Designing a minibinder against a Vampirovibrio ASCH domain

The target is an ASCH domain-containing protein from Vampirovibrio.

Target sequence: MAKAINWPQVYRNEVLGEDEQGIHAAFRLGSLYYEHQFWVAGEVVDIRVNHLKVRRGEVVGDLKLCKVGELTAEDFAKHKSDINSVADAITFLSNTYAQPVDTDTVITVVYYKNHPLIAEEIEQADAPNDPHMVS

Starting binder sequence: QNKLSKEAIKNIVKDIADNMEFKSEESKQKSVEYVIEPLLKSGPSLSAAGLKAIVIEFFADLDPDQ

The predicted pose of the binder on its target:
């Protein structure tokens, strides 16, 4: 049984192009994931793009519960390339969750590394794209 | 500003679950129960749209049993 970390379709090329050495971060609005301790360090997870598994990953370290304003340059360096500041994070989260976000908004951060792509995952990545992309 | 009632939160969660694929009715009910308690604590301060987005994302991340 594997839990997942899902990414919107726009990140597909980044997800598939990342190597196995880097540490990556995903942001989730609120404390739901943190309160459940949904991801645990060392856990193997699906990395999904638009709800389709494209590779495997492994959770690194503990979940971080913080305010958006407490995100660091290191956190931004670990996120996909379109978020480089607290202002970017506010814009991203406001749009993603269709609600107001500010520096005091609580989020959960999960850190993970990628496992090497295997033949099945490479074959799946070449499959026809999902035509039901809905924002 | 926008406060959701406990019943609205429950209805939103159930509506989302009903529109997703689960292995069984039992699996769906377990997933709904899993998220309800924390959402009742934190959800009242969220917009309905924000709550829906969070719940959809969380259920998608739970996928292995669905």

All structures and binding outcomes here are a computer model's predictions, not measurements.

Round 1. What happens when the binder changes from L to A at position 46? This loop leucine only grazes the target's Q99.

Result: The calculation has no real preference, so the starting design remains the running best. A46 makes no lasting contact, and elsewhere the binder's E57 loses its salt bridge to target R28. The leucine seems to contribute little.

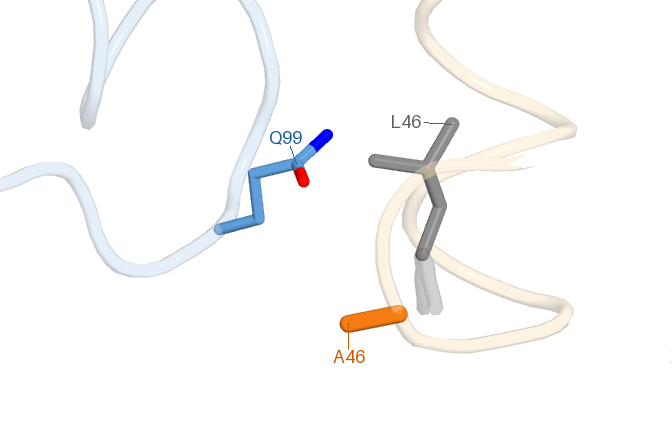
L to A at position 46 beside target Q99, with the old side chain in gray, the new one in orange and the target in blue. The close-ups each come from a single predicted structure, whose polar contacts are dashed; the text follows the consensus of the predictions, so the two can differ.

Round 2. How does E to Y at position 57 fare? From helix 3, the glutamate forms a salt bridge with target R28 and hydrogen bonds with target Y33 and Y97.

Result: Predicted binding is about the same, and the mutation is dropped. Y57 gives up the salt bridge and lies against target T96 and Y97, so packing may compensate for the lost polar contacts.

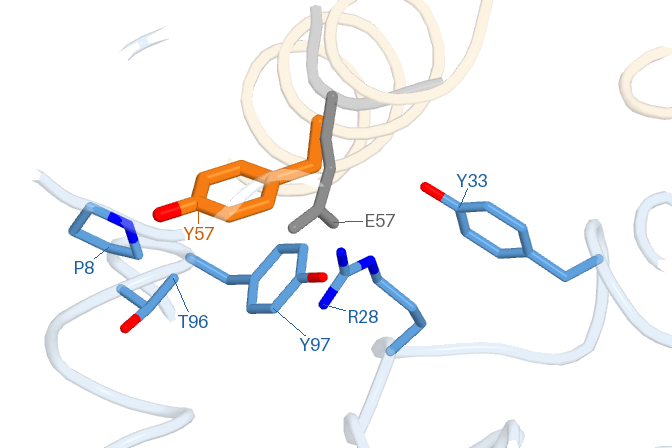
E to Y at position 57, with target R28, Y33, T96 and Y97.

Round 3. What about E to I at position 57 together with D to N at position 63? E57 contacts target R28, Y33 and Y97, while D63, in the loop after helix 3, pairs with the charge of target R48.

Result: The pair is favored by the calculation and becomes the running best. I57 rests on target T96 and Y97. N63 makes a backbone-to-backbone hydrogen bond with target A2, touches target K3 and hydrogen bonds to target D46 and R48. An amide both donates and accepts hydrogen bonds, which may suit these oppositely charged neighbors, but neither mutation can be credited alone.

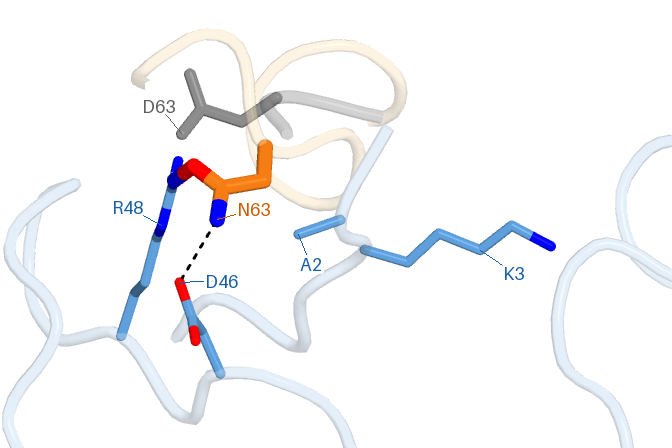
D to N at position 63, with target A2, K3, D46 and R48.

Round 4. What does F to M at position 58 do? In the running best, this helix 3 ring sits against target Y33 and F38.

Result: The variant is predicted to bind much more tightly and is carried forward. M58 keeps both neighbors, reaches target L32 and hydrogen bonds through its backbone to target Y33. The binder's Y34 and L62 also gain contact with target K3. Flexible methionine probably fits this hydrophobic patch better than a rigid ring.

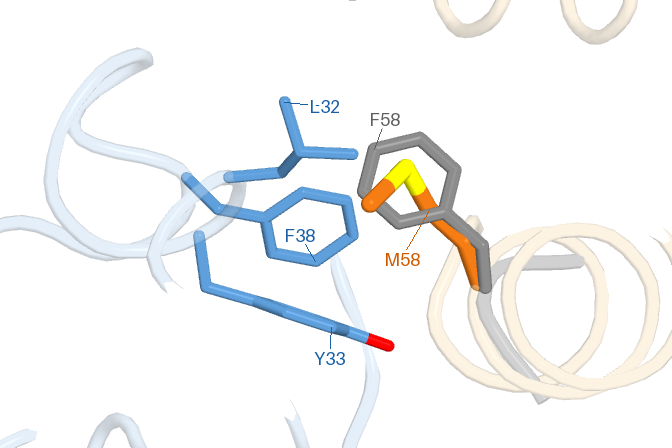
F to M at position 58, with target L32, Y33 and F38.

Round 5. What follows from D to M at position 61? This helix 3 aspartate forms a salt bridge with target R28, hydrogen bonds to target Y33 and the backbone of target A4 and N6, and nestles against target F38 and W39.

Result: The calculation strongly disfavors it, and D61 stays. The model cannot place the variant reliably. Methionine presumably cannot replace a carboxylate that ties several polar groups together.

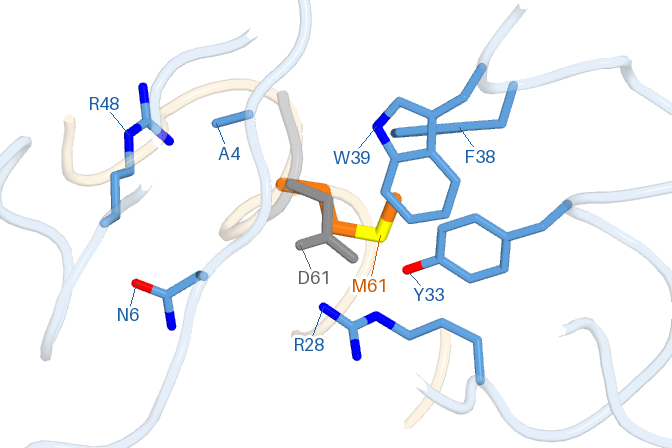
D to M at position 61, overlaid on the earlier pose, with target A4, N6, R28, Y33 and W39.

Round 6. How do S to W at position 42 and D to V at position 61 fare together? S42, in helix 2, hydrogen bonds to target E35, and D61 holds its network around target R28 and Y33.

Result: The pair is far inferior by the score and is discarded. No dependable binding arrangement emerges. Losing the aspartate could be explanation enough, given round 5, though the bulky tryptophan's share is unknown.

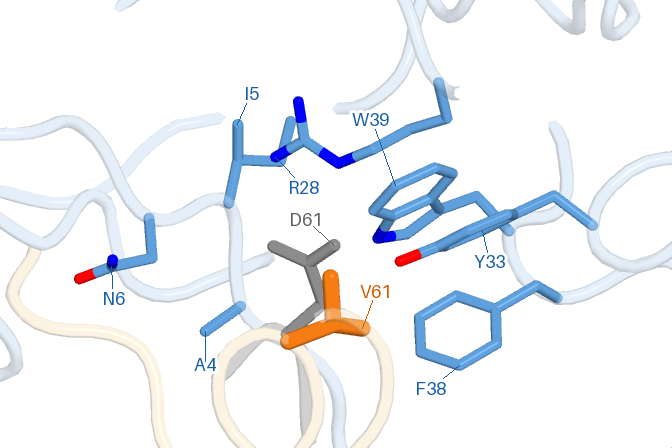
D to V at position 61, overlaid on the earlier pose, with target A4, N6, R28 and Y33.

Round 7. What about D to L at position 61 alone? Leucine branches much like the aspartate that bonds to target A4, N6, R28 and Y33.

Result: Much weaker binding is predicted, so the running best stands. The binder settles in a different orientation, where L61 has no consistent partner. All three replacements suggest that this site needs aspartate's charge and hydrogen bonding, which a similar outline cannot supply.

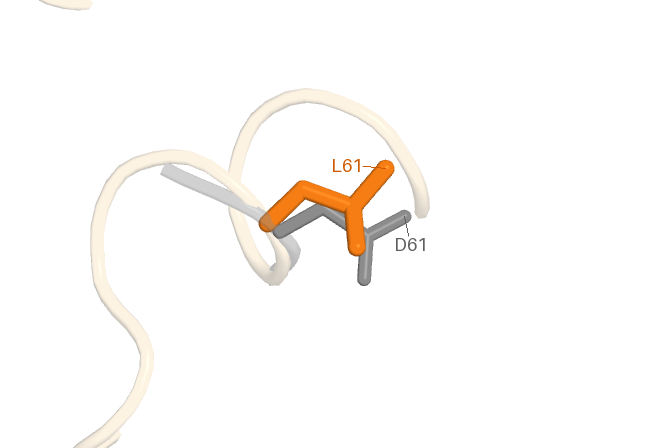
D to L at position 61, with the earlier binder overlaid on the variant's pose.

Round 8. What is the effect of Y to K at position 34? This helix 2 tyrosine lies against target M1, K3 and F38 and hydrogen bonds to that same K3.

Result: The mutation is heavily disfavored by the calculation and is left behind. K34 finds no stable contact, and the binder's A60 and L62 lose their links to target R48 and K3, respectively. Lysine probably lacks the broad packing surface needed here, and the target's lysine may repel it.

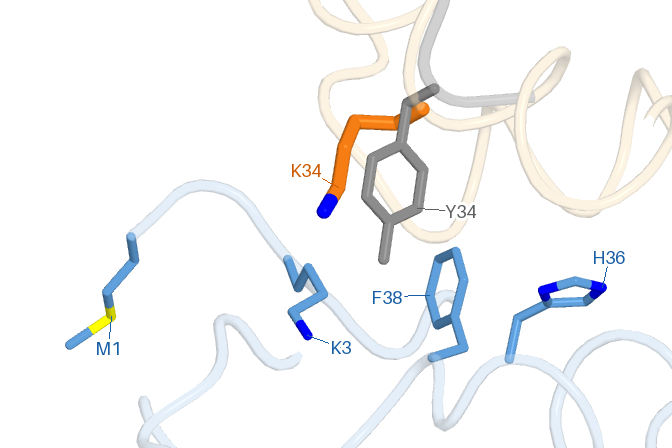
Y to K at position 34, with target M1, K3, H36 and F38.

Round 9. How does the design respond to P to I at position 38? The proline sits within helix 2 and touches target H36.

Result: Tighter binding is predicted, making this the running best. I38 contacts both L32 and H36 of the target, and its backbone hydrogen bonds to the histidine. The gain may come from wider hydrophobic coverage, from relieving the helix of a proline, or from both.

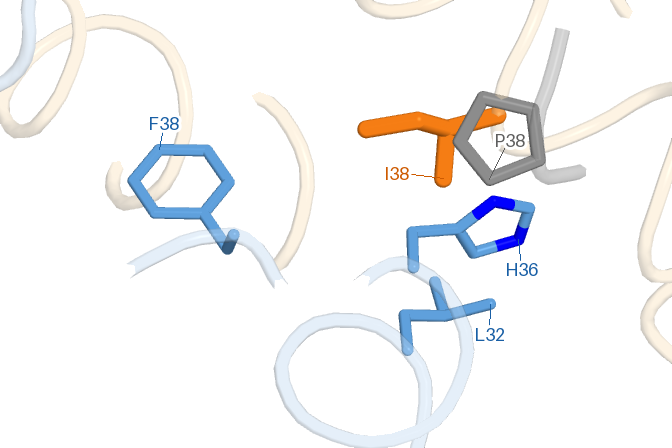
P to I at position 38, with target L32, H36 and F38.

Round 10. What comes of Q to D at position 66? The binder's C-terminal glutamine only brushes target A2 and D46.

Result: The two designs are about level by the score, and Q66 stays. D66 rests against target A2, but a contact at a probably mobile chain end appears to add little.

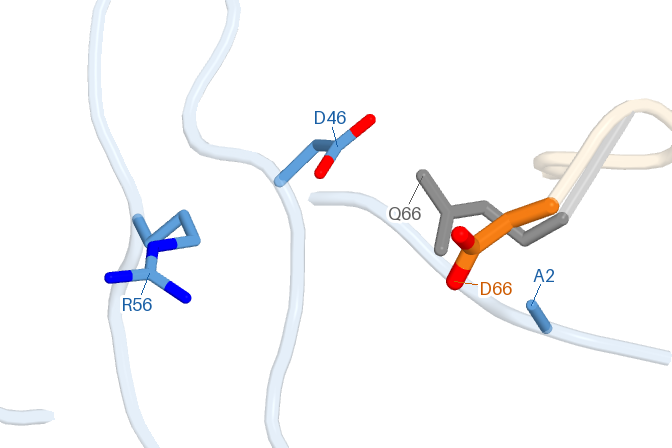
Q to D at position 66, with target A2, D46 and R56.

Round 11. What does K to L at position 3 of the binder do? This loop lysine has no regular contact with the target.

Result: The prediction hardly moves, and the running best is unchanged. Leucine also stays clear of the target, which likely explains the indifference.

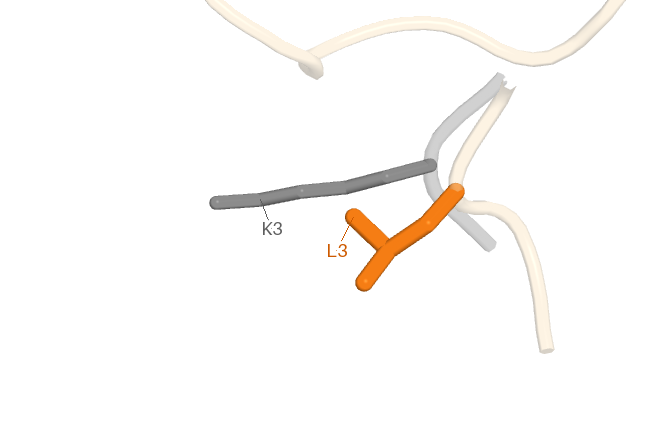
K to L at binder position 3, with no target residue near enough to draw.

Round 12. What happens with K to R at position 30 plus G to A at position 50? K30, in helix 2, skims target M1, and the backbone of G50, in helix 3, hydrogen bonds to target Q99.

Result: The calculation rates the pair about equal to the running best, and neither is kept. Both contacts persist, as is plausible for a conservative swap and a bond that needs no side chain.

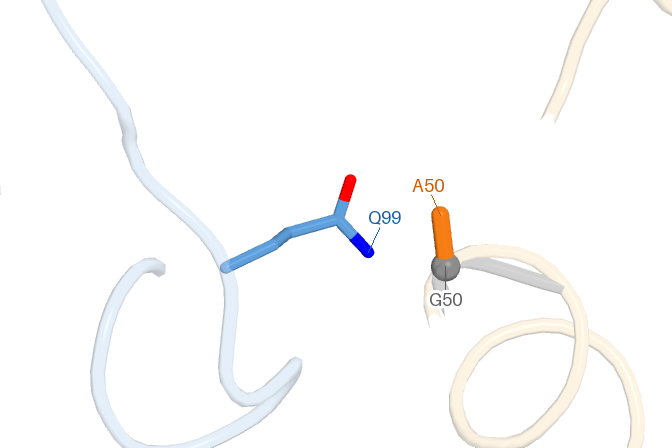
G to A at position 50, with target Q99.

Round 13. How does A to G at position 60 compare? This helix 3 alanine touches target N6, and its backbone hydrogen bonds to target R48.

Result: Binding is predicted to be similar, so A60 remains. Glycine keeps the backbone bond and loses the contact with target N6, suggesting that the methyl group matters little.

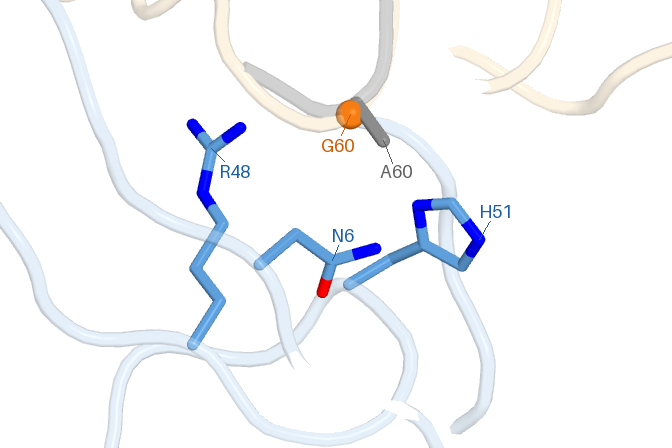
A to G at position 60, with target N6, R48 and H51.

Round 14. What about I to V at position 16 with S to H at position 31? I16, in helix 1, makes no sustained target contact, while S31, in helix 2, lightly touches target M1.

Result: This variant is predicted to bind far more weakly and is set aside. H31 presses against target M1, but the binder's Y34, N63 and P64 lose contact with target F38, K3 and M1, respectively. Histidine may crowd the target's N-terminus, or valine may loosen the binder's own fold. The two effects cannot be separated here.

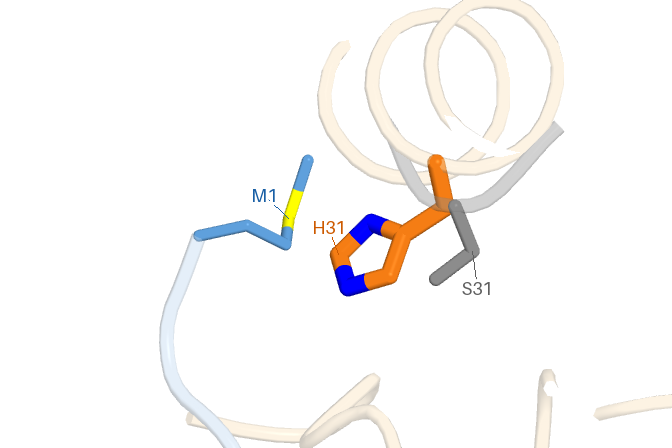
S to H at position 31, with target M1.

Round 15. What do E to K at position 21 and S to T at position 42 do together? The loop residue E21 leans on target H132, and S42 hydrogen bonds to target E35 and H36.

Result: By the score it is roughly a tie, and neither mutation is adopted. K21 adds a salt bridge to target D130, contact with target M133 and a backbone bond with target V134. T42 keeps the bond to target H36 but trades target E35 for L32. Extra contacts need not improve a prediction, perhaps here because the target's tail is flexible.

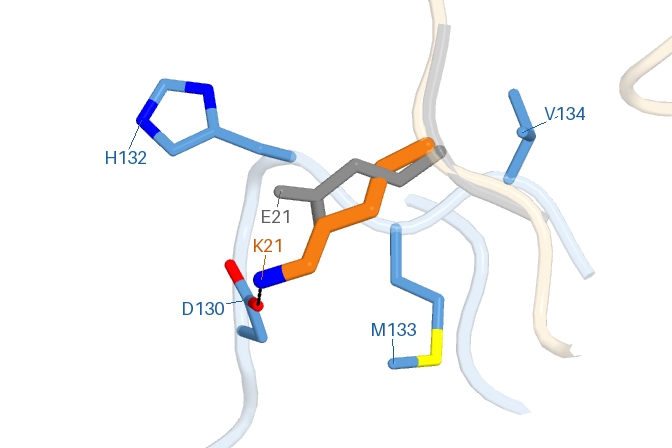
E to K at position 21, with target D130, H132, M133 and V134.

Round 16. What is the effect of M to P at position 58? The methionine fits against target L32, Y33 and F38.

Result: Proline is strongly disfavored by the calculation, and M58 is retained. The model finds no trustworthy placement for this binder. Proline has neither the reach of methionine or phenylalanine nor a backbone amide hydrogen, so it probably both empties the patch and distorts helix 3.

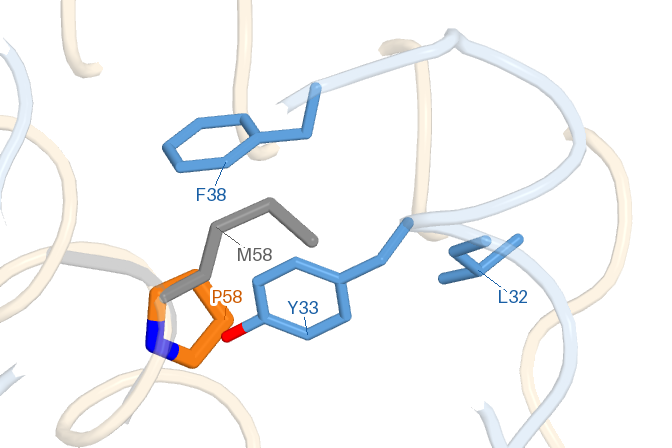
M to P at position 58, with target L32, Y33 and F38.

Round 17. How do Y to W at position 34 and P to L at position 64 fare? Y34 contacts target M1, K3 and F38, with a hydrogen bond to the lysine, and the loop residue P64 rests on target M1.

Result: The variant is far inferior by the score and is not kept. W34 retains the same neighbors without the hydrogen bond, while L64 leaves target M1 and only grazes target R48. The larger ring, the missing bond or a less constrained loop could each be responsible.

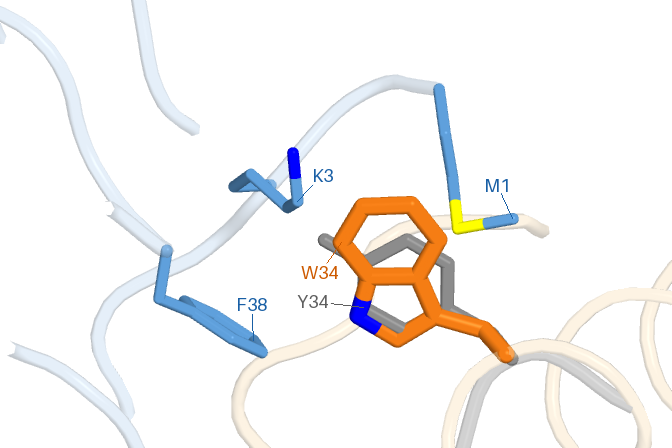
Y to W at position 34, with target M1, K3 and F38.

Round 18. What about Y to F at position 34 alone? This removes just the hydroxyl from the ring that meets target M1, K3 and F38.

Result: Predicted binding is essentially unchanged, and Y34 stays. F34 keeps the packing and loses the hydrogen bond to target K3. The ring therefore seems to matter most, and that bond alone is unlikely to explain rounds 8 and 17.

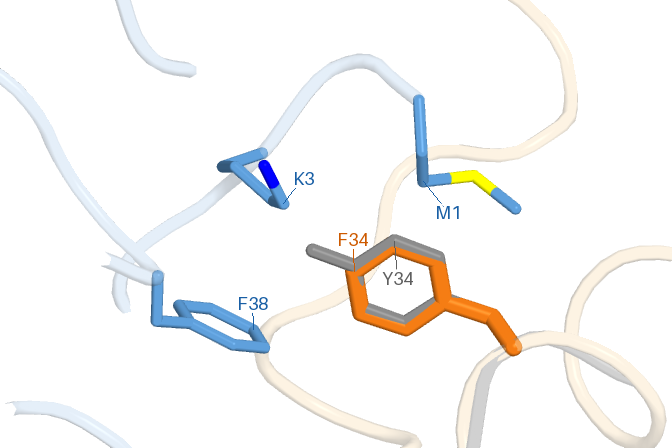
Y to F at position 34, with target M1, K3 and F38.

Round 19. What follows from K to T at position 23? This loop lysine makes only glancing contact with target V134 and S135.

Result: The calculation favors neither design, so the running best holds. T23 has no persistent target contact, and the lysine's light touch appears dispensable.

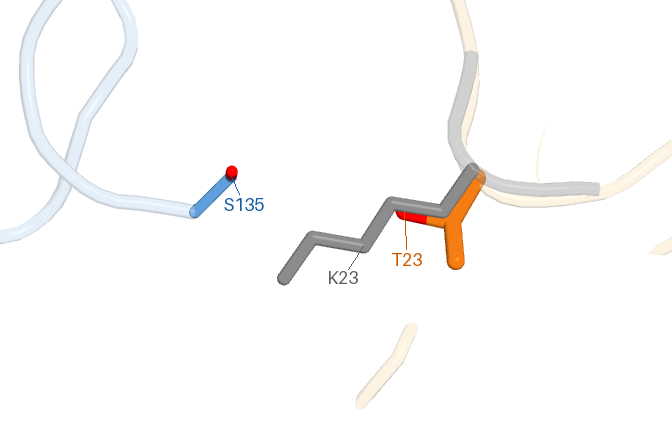
K to T at position 23, with target S135.

The best design overall comes from round 9 and is predicted to bind much more tightly than the start. It carries P to I at position 38, E to I at position 57, F to M at position 58 and D to N at position 63.

Final binder sequence: QNKLSKEAIKNIVKDIADNMEFKSEESKQKSVEYVIEILLKSGPSLSAAGLKAIVIIMFADLNPDQ

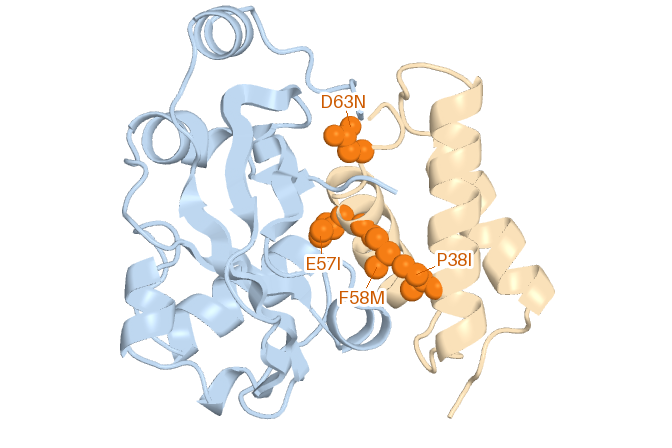
The final complex, with the target in pale blue, the binder in pale orange and side chains that differ from the start as orange spheres.

For this target, the predictions favor a polar anchor beside a hydrophobic face. The anchor is the binder's D61, which engages target R28, Y33 and the backbone of A4 and N6. Nearby, binder N63 bonds to target A2, D46 and R48, although its benefit is seen only together with binder I57. On the hydrophobic face, the calculation prefers methionine at position 58 against target L32, Y33 and F38, and isoleucine at position 38 against target L32 and H36. Position 34 does about equally well with tyrosine or phenylalanine against target M1, K3 and F38, while the binder's A53, I54 and I57 cover target Y97.

The predictions argue against hydrophobic replacements at position 61, proline at 58 and lysine at 34. They also disfavor binder V16 with H31, and W34 with L64, each tested only as a pair. The changes tried at positions 3, 21, 23, 30, 46, 50, 60 and 66 leave predicted binding about where it is, so the clearest gains lie in how helices 2 and 3 and the loop after them fit the target.